User: My target is a single-stranded DNA-binding protein from Bdellovibrionota: MNQQEIIIYGRLGKNPVLRQTKKKKPFCTFTLAEQIQGEEKPRWHNIVMWEKESEHWAKTLRKGSAIFVRGRVSEKEFQKDTGELKQYREINADSIGIIQTL

The starting design is a 94-residue minibinder: DSKDKEKKRKKKIQKYVEKFLKSEGDFDEFMDIVADIAEEDLDEEFFEELIDQLEAEFKKHGKEDDGENVLNYLYMLLGKLKDGDEDDKKKKKQ

Backbone model:
């Protein structure tokens, strides 16, 4: 499988959201604002985590948390009930590190 | 009744659409709206209708660029709710 690996440093704009799929599989989503030197606006990233990792990080991360995310970029599709296909980009997090100051 | 459910859904959708149009691409305000939607205990039909109306309104007002991140997040959320683990499989029409 050819997925692009990415490492992002950023801050959460809001608390993570924990939900379940139709099959009761837990997942956690949040958005991350990455500030890149030389750019006026932060880059916006959509992060997803699954299963027990989703439950753990939904409890641990909060608005303003500064973190690293190492994950895999995926461009995916979903089909509307009308048959129309929509594409979206997400990052499946493999590792998260919290950045703290002493 | 289902008639009451549909009325509530339409009102919520209208509320969120108005909020997105007023945000004008403000990053913090945009994230607040996304968080509110994601915390709602809403079903696939709600998100599908919301997405449809947002797409139409962003196009109508020339705000497709401002709405791109919103729609991408909502597409991701709806995709997880409909299919769950489509990481390496594509859902077929039928």
């Amino acid at each position: 499988m050819n997925q692009q690996e990415i490492i992002i440093y950023g801050r959460l704009g809001k608390n993570p959201v924990l939900r379940q799929t139709k099959k009761k599989k837990p997942f956690c989503t949040f958005t991350l604002a990455e500030q890149i030197q030389g750019e006026e606006k932060p880059r916006w990233h959509n992060i997803v985590m699954w299963e027990k990792e989703s439950e753990h990080w939904a409890k641990t991360l909060r608005k303003g948390s500064a973190i690293f995310v190492r994950g895999r970029v995926s461009e995916k599709e979903f089909q509307k009930d009308t048959g129309e296909l929509k594409q979206y980009r997400e990052i499946n997090a493999d590792s998260i590190g919290i950045i703290q100051t002493l | 009744d289902s008639k009451d459910k549909e009325k509530k859904r339409k009102k919520k959708i209208q509320k969120y659409v108005e909020k997105f149009l007023k945000s004008e691409g403000d990053f913090d305000e945009f994230m607040d709206i996304v968080a509110d939607i994601a915390e709602e205990d809403l079903d696939e039909e709600f998100f599908e209708e919301l997405i449809d109306q947002l797409e139409a309104e962003f196009k109508k007002h020339g705000k497709e660029d401002d709405g791109e991140n919103v729609l991408n997040y909502l597409y991701m959320l709806l995709g997880k709710l409909k299919d769950g683990d489509e990481d390496d499989k594509k859902k077929k029409k039928q």

How does it sit?

Expert: The structures and binding changes described here are computational predictions, not observations. Binder helix 4 lies across the target's strands, with Tyr73 and Met76 against target Thr29 and Asn46. Helix 2 reaches target Thr31 and Trp44, while acidic residues in helix 3 pair with target lysines. Each candidate makes replacements in the reference, the best binder so far, and is compared with it.

User: What does Y75E+K93Y do?

Expert: Binder Tyr75 rests against target Phe78, Lys86 and Tyr88, while binder Lys93 has no lasting contact. The candidate ranks far lower and cannot be placed reliably on the target. A charge may suit that aromatic patch poorly, though neither replacement is tested alone.

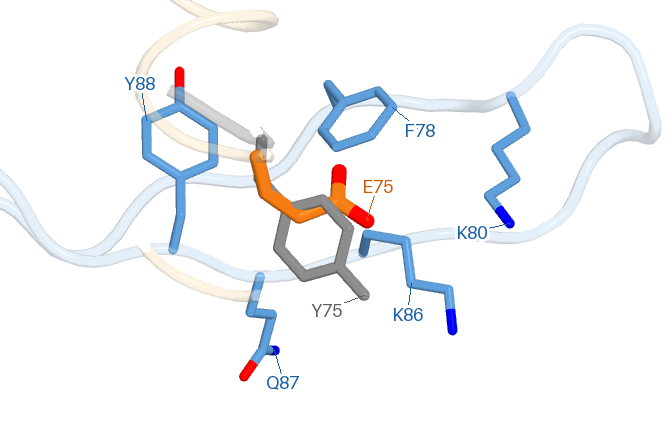
Y75E overlaid on the earlier pose, with the old side chain gray, the new one orange, and target Phe78, Lys86, Tyr88 and neighbours blue. Only one of the repeated predictions is pictured each time, with dashes for its possible hydrogen bonds; the discussion ignores those that don't recur across predictions.

User: And E44Y+G84A?

Expert: Binder Glu44 forms a salt bridge with target Lys22, and binder Gly84 grazes target Thr21. Predicted binding is essentially unchanged. Neither new residue holds a contact, which suggests that this bridge is dispensable.

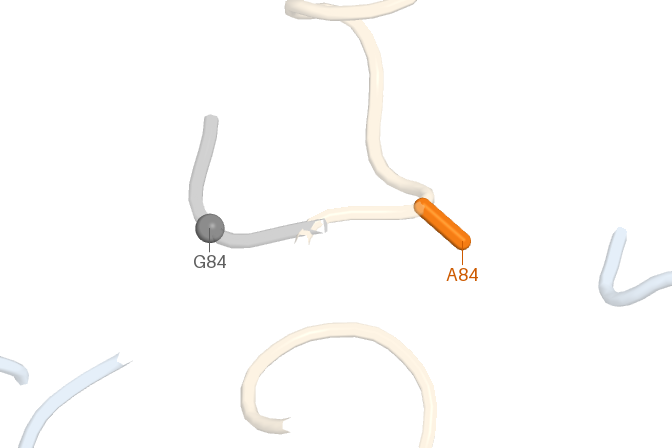
G84A, with the old binder overlaid on the new pose and no target residue close enough to draw.

User: What about E44I+N69E?

Expert: Binder Glu44 again gives up its bridge to target Lys22, and binder Asn69 starts against target Trp44. The candidate ranks about level. Both new side chains touch the same partners as before. Binder Asp85 gains a bridge to target Lys23, perhaps offsetting a hydrogen bond lost by binder Asn72.

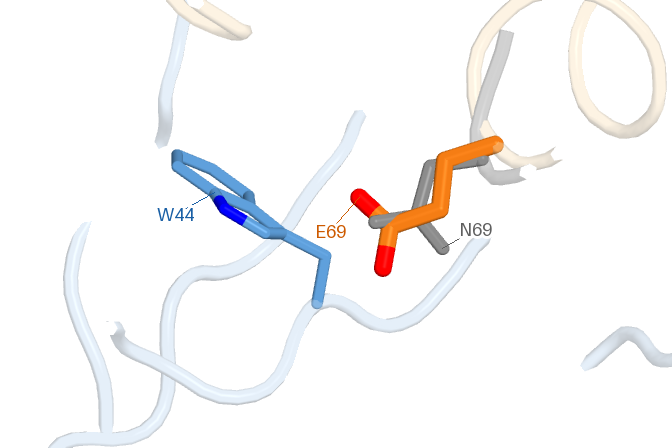
N69E beside target Trp44.

User: How does N72W+Y75L fare?

Expert: Binder Asn72 touches target Tyr88 and hydrogen-bonds to the backbone of target Arg89, while binder Tyr75 covers the aromatic patch. Predicted binding is reduced. Leucine keeps tyrosine's partners, but tryptophan loses the hydrogen bond, and binder Leu77 and Leu81 leave target Phe27. The bulky ring may disturb how the helix sits.

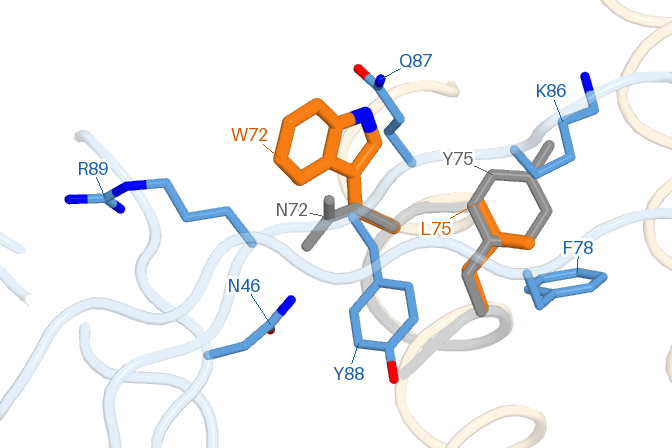
N72W+Y75L among target Phe78, Lys86, Tyr88 and Arg89.

User: And F27T+Y75L?

Expert: Binder Phe27 leans on target Trp44, and binder Tyr75 on target Phe78, Lys86 and Tyr88. The ranking hardly moves. Both smaller residues keep those partners while salt bridges rearrange elsewhere, so neither ring seems essential here.

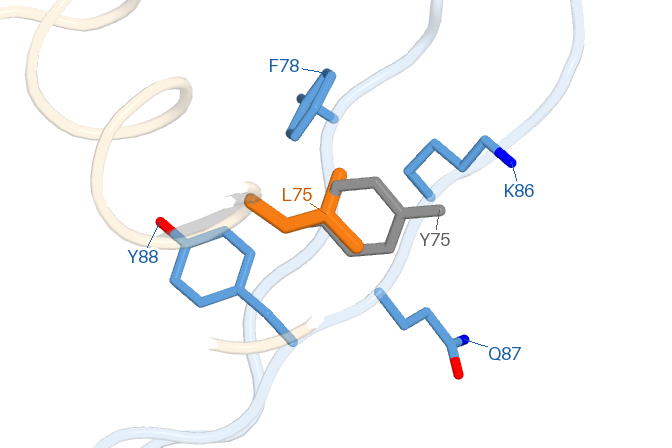
Y75L against target Phe78, Lys86 and Tyr88.

User: What happens with E40I+L81K?

Expert: Binder Glu40 only brushes target Arg19, whereas binder Leu81 nestles against target Arg19 and Phe27. This pair is expected to reduce affinity. Isoleucine finds no steady partner, and lysine brings a positive charge near target Arg19. Repulsion and lost hydrophobic contact are plausible causes.

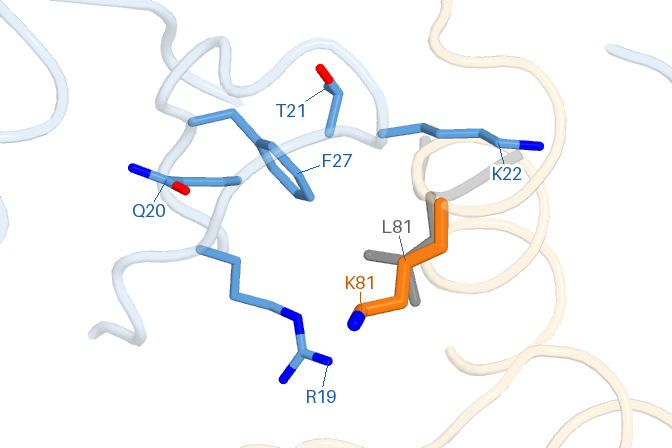
L81K near target Arg19, Lys22 and Phe27.

User: What about L42P+K82A?

Expert: Binder Leu42, in a loop, hydrogen-bonds through its backbone to target Arg19, and binder Lys82 pairs with target Asp81. The candidate ranks higher and becomes the reference. Proline keeps the backbone bond, and neighbouring binder Asp41 gains a bridge to target Arg19. Alanine just skims target Lys22 and Phe78. Proline may steady the loop, or removing a positive charge near target Lys22 may help, but the effects cannot be separated.

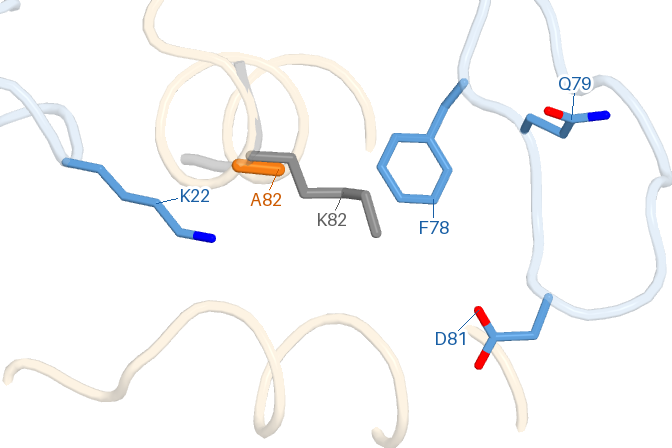
K82A near target Lys22, Phe78 and Asp81.

User: How about D28Y+N72Q?

Expert: Binder Asp28 now touches target Trp44, and binder Asn72 still meets target Tyr88 and Arg89. Predicted binding is about the same. Tyrosine makes only glancing contacts, while glutamine bonds to the backbones of target Gln87 and Arg89. A longer amide appears acceptable, although the extra bond brings no evident net gain.

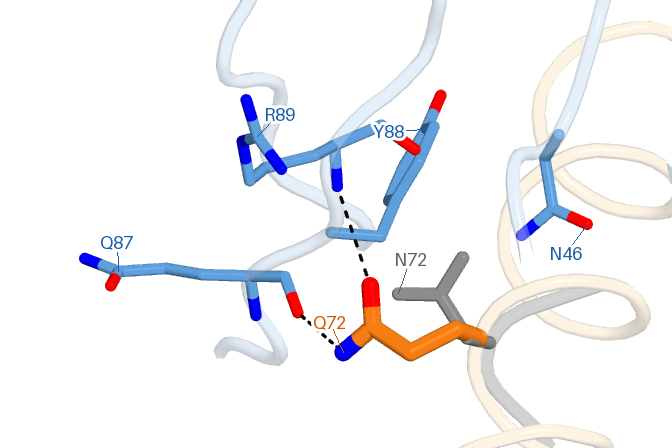
N72Q beside target Gln87, Tyr88 and Arg89.

User: And D52I+L81H?

Expert: Binder Asp52 bridges to target Lys80, and binder Leu81 lies on target Arg19 and Phe27. The candidate ranks far worse, with no dependable bound arrangement to inspect. Isoleucine cannot make the bridge and histidine is more polar than leucine, so either could contribute.

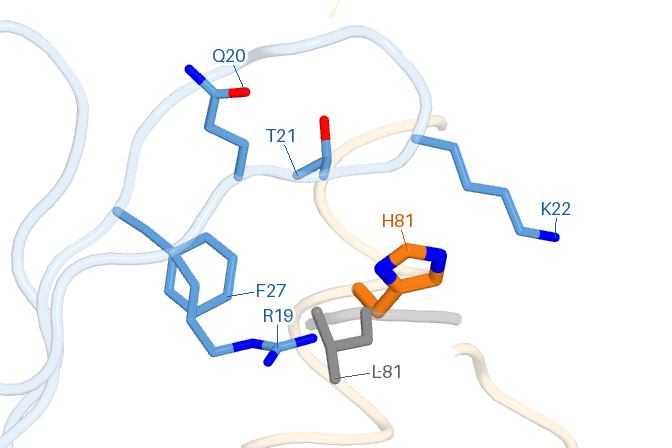
L81H with target Arg19, Thr21 and Phe27.

User: What does F27M+N72V do?

Expert: Binder Phe27 contacts target Thr31 and Trp44, and binder Asn72 bonds to the backbone of target Arg89. Predicted binding is greatly reduced. Methionine keeps both partners, but valine retains only contact with target Tyr88. Its side chain cannot hydrogen-bond and its branching suits helices poorly, which may explain some of the drop.

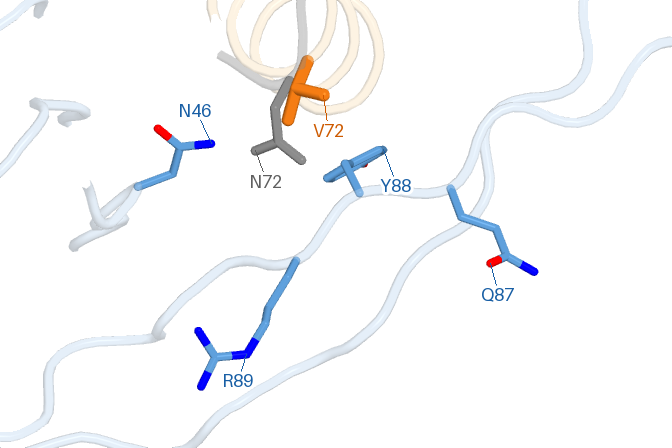
N72V near target Tyr88 and Arg89.

User: What about Y73Q+K80L?

Expert: Binder Tyr73 hydrogen-bonds to target Thr29 and lies over target Phe30, Thr31 and Asn46. Binder Lys80 runs along target Phe27, Val48 and Trp50 and pairs with target Glu90. The candidate ranks much lower. Glutamine scarcely reaches the strands, while leucine keeps the hydrophobic contacts without the bridge. These losses probably outweigh any relief of repulsion from target Lys76.

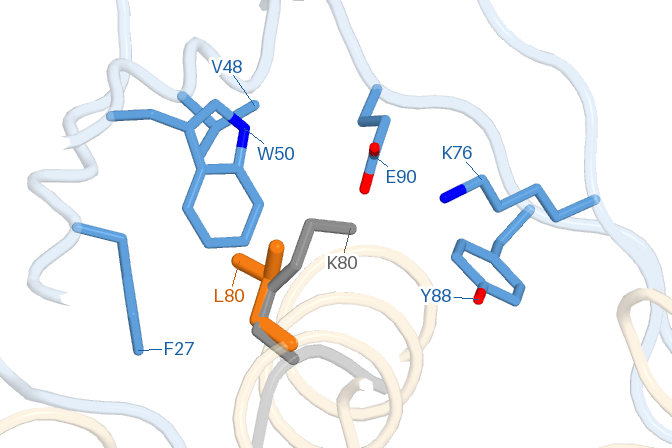
K80L among target Phe27, Val48, Trp50, Lys76 and Glu90.

User: And L71Y+L78A?

Expert: Binder Leu71 has no stable target contact, and binder Leu78 touches target Phe78. The pair is expected to reduce affinity sharply. Tyrosine also stays off the target, and alanine still meets the same ring. Binder Glu55 loses its bridge to target Lys86, but the contacts do not readily explain so large a fall. Tyrosine might disrupt the binder's own packing.

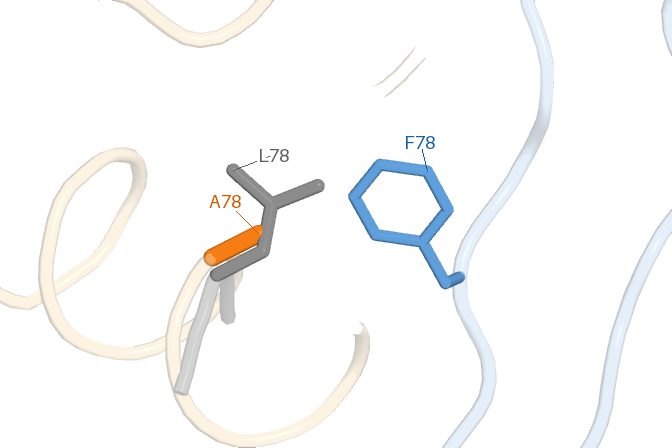
L78A beside target Phe78.

User: How does F27L+G79M fare?

Expert: Binder Phe27 sits on target Thr31 and Trp44, while binder Gly79 lightly meets target Phe78 and Tyr88. The candidate ranks worse. Leucine keeps only the tryptophan contact. Methionine engages both nearby rings, but the binder shifts and its Asn72 loses the backbone bond. There may be too little room for a long side chain at position 79.

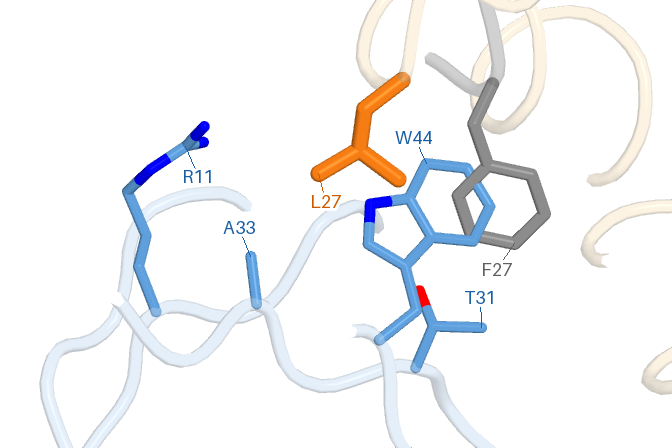
F27L near target Thr31, Ala33 and Trp44.

User: What happens with M31N+L78A?

Expert: Binder Met31 rests on target Lys14 and Thr31, and binder Leu78 on target Phe78. Predicted binding is improved, and both replacements enter the reference. Asparagine hydrogen-bonds to target Thr31 and touches target Gly13 and Trp44, while alanine keeps leucine's partner. Binder Phe27 also spreads onto target Gly13, Leu32 and Ala33. The shorter polar residue may let helix 2 settle closer, though its share is not isolated.

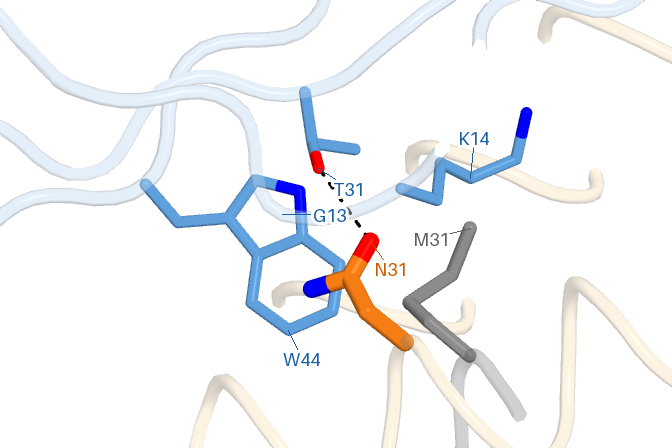
M31N among target Gly13, Lys14, Thr31 and Trp44.

User: And N31Q+Y75L?

Expert: Binder Asn31 holds that bond to target Thr31, and binder Tyr75 still covers target Phe78, Lys86 and Tyr88. The candidate ranks far lower. Both new residues keep their partners, so direct contacts do not explain it. Elsewhere, binder Phe27 leaves target Leu32 and binder Val34 leaves target Lys14, hinting that glutamine's extra length displaces helix 2.

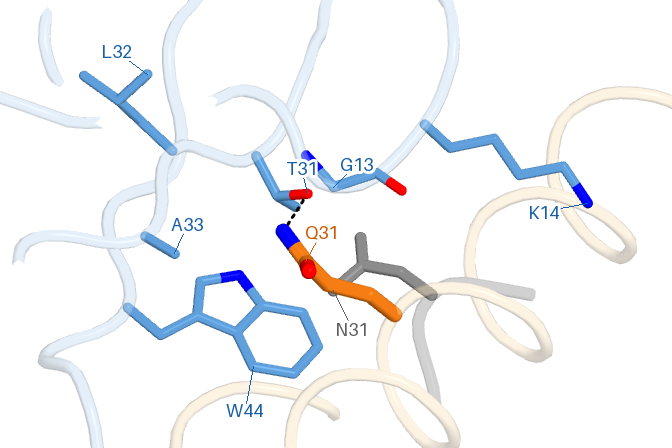
N31Q with target Gly13, Thr31, Leu32 and Trp44.

User: What about Y75L+A82D?

Expert: Binder Tyr75 has the same partners, and binder Ala82 just reaches target Lys22. This pair is expected to enhance affinity and is carried into the reference. Leucine preserves the patch contacts, aspartate bridges to target Lys22 and touches target Phe78, and binder Asn72 recovers its bond to target Arg89. Since Y75L also appears in level and lower-ranked candidates, the new charge pair is the likelier contributor.

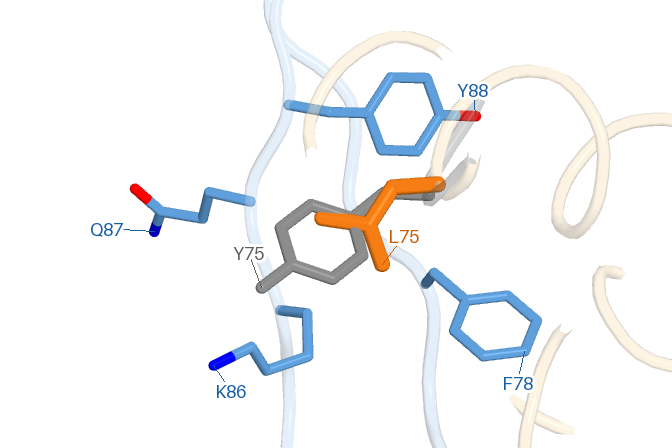
Y75L beside target Phe78, Lys86, Gln87 and Tyr88.

User: How about A35N+E48K?

Expert: Binder Ala35 grazes target Lys14, while binder Glu48 touches target Phe78 near the like-charged target Asp81. The candidate ranks lower. Asparagine makes fuller contact with target Lys14, and lysine bridges to target Asp81. However, binder Pro42 and Tyr73 lose hydrogen bonds to target Arg19 and Lys14, respectively. The local gains may come at the expense of the wider fit.

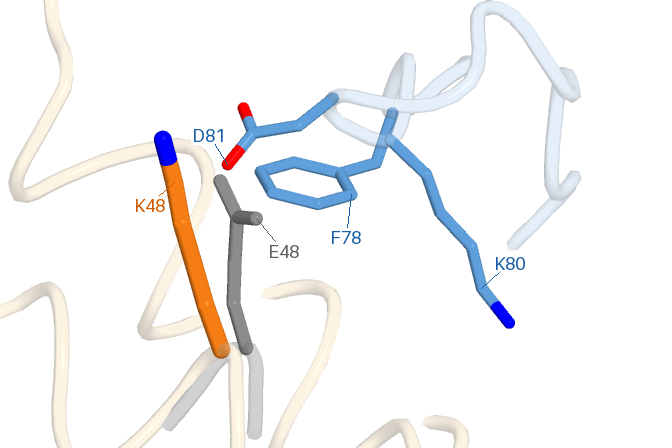
E48K near target Phe78, Lys80 and Asp81.

User: Which design is best overall?

Expert: The reference carrying M31N+L42P+Y75L+L78A+K82D ranks far higher than the start, and its interface is predicted with confidence. Its sequence is: DSKDKEKKRKKKIQKYVEKFLKSEGDFDEFNDIVADIAEEDPDEEFFEELIDQLEAEFKKHGKEDDGENVLNYLLMLAGKLDDGDEDDKKKKKQ

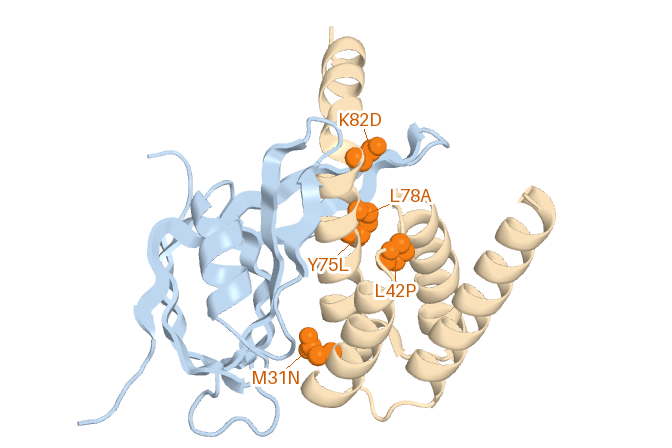
The final complex, with the target pale blue, the binder pale orange and side chains that differ from the start as orange spheres.

User: What does this target want from a binder?

Expert: The predictions favor a helix 4 that combines hydrophobic contact with well-placed polar groups, although paired replacements make individual roles tentative. At binder position 72, they favor an amide that reaches the backbone of target Arg89. Binder Tyr73 and Met76 cover the strands around target Thr29, binder Lys80 pairs with target Glu90, and binder Leu81 meets target Arg19 and Phe27. Leucine at binder position 75 and alanine at 78 can suffice against target Phe78, with aspartate at 82 facing target Lys22.

Elsewhere, they favor a short hydrogen-bonding asparagine at binder position 31, with binder Phe27 alongside on target Trp44, and a binder loop with Asp41 and Pro42 holding target Arg19.

The lower-ranked candidates suggest avoiding glutamate at binder position 75, lysine or histidine at 81, valine or tryptophan at 72, glutamine at 31 and added bulk at 71 or 79, as well as giving up binder Tyr73 and Lys80 together. A new contact seems to help only when the rest of the interface stays seated.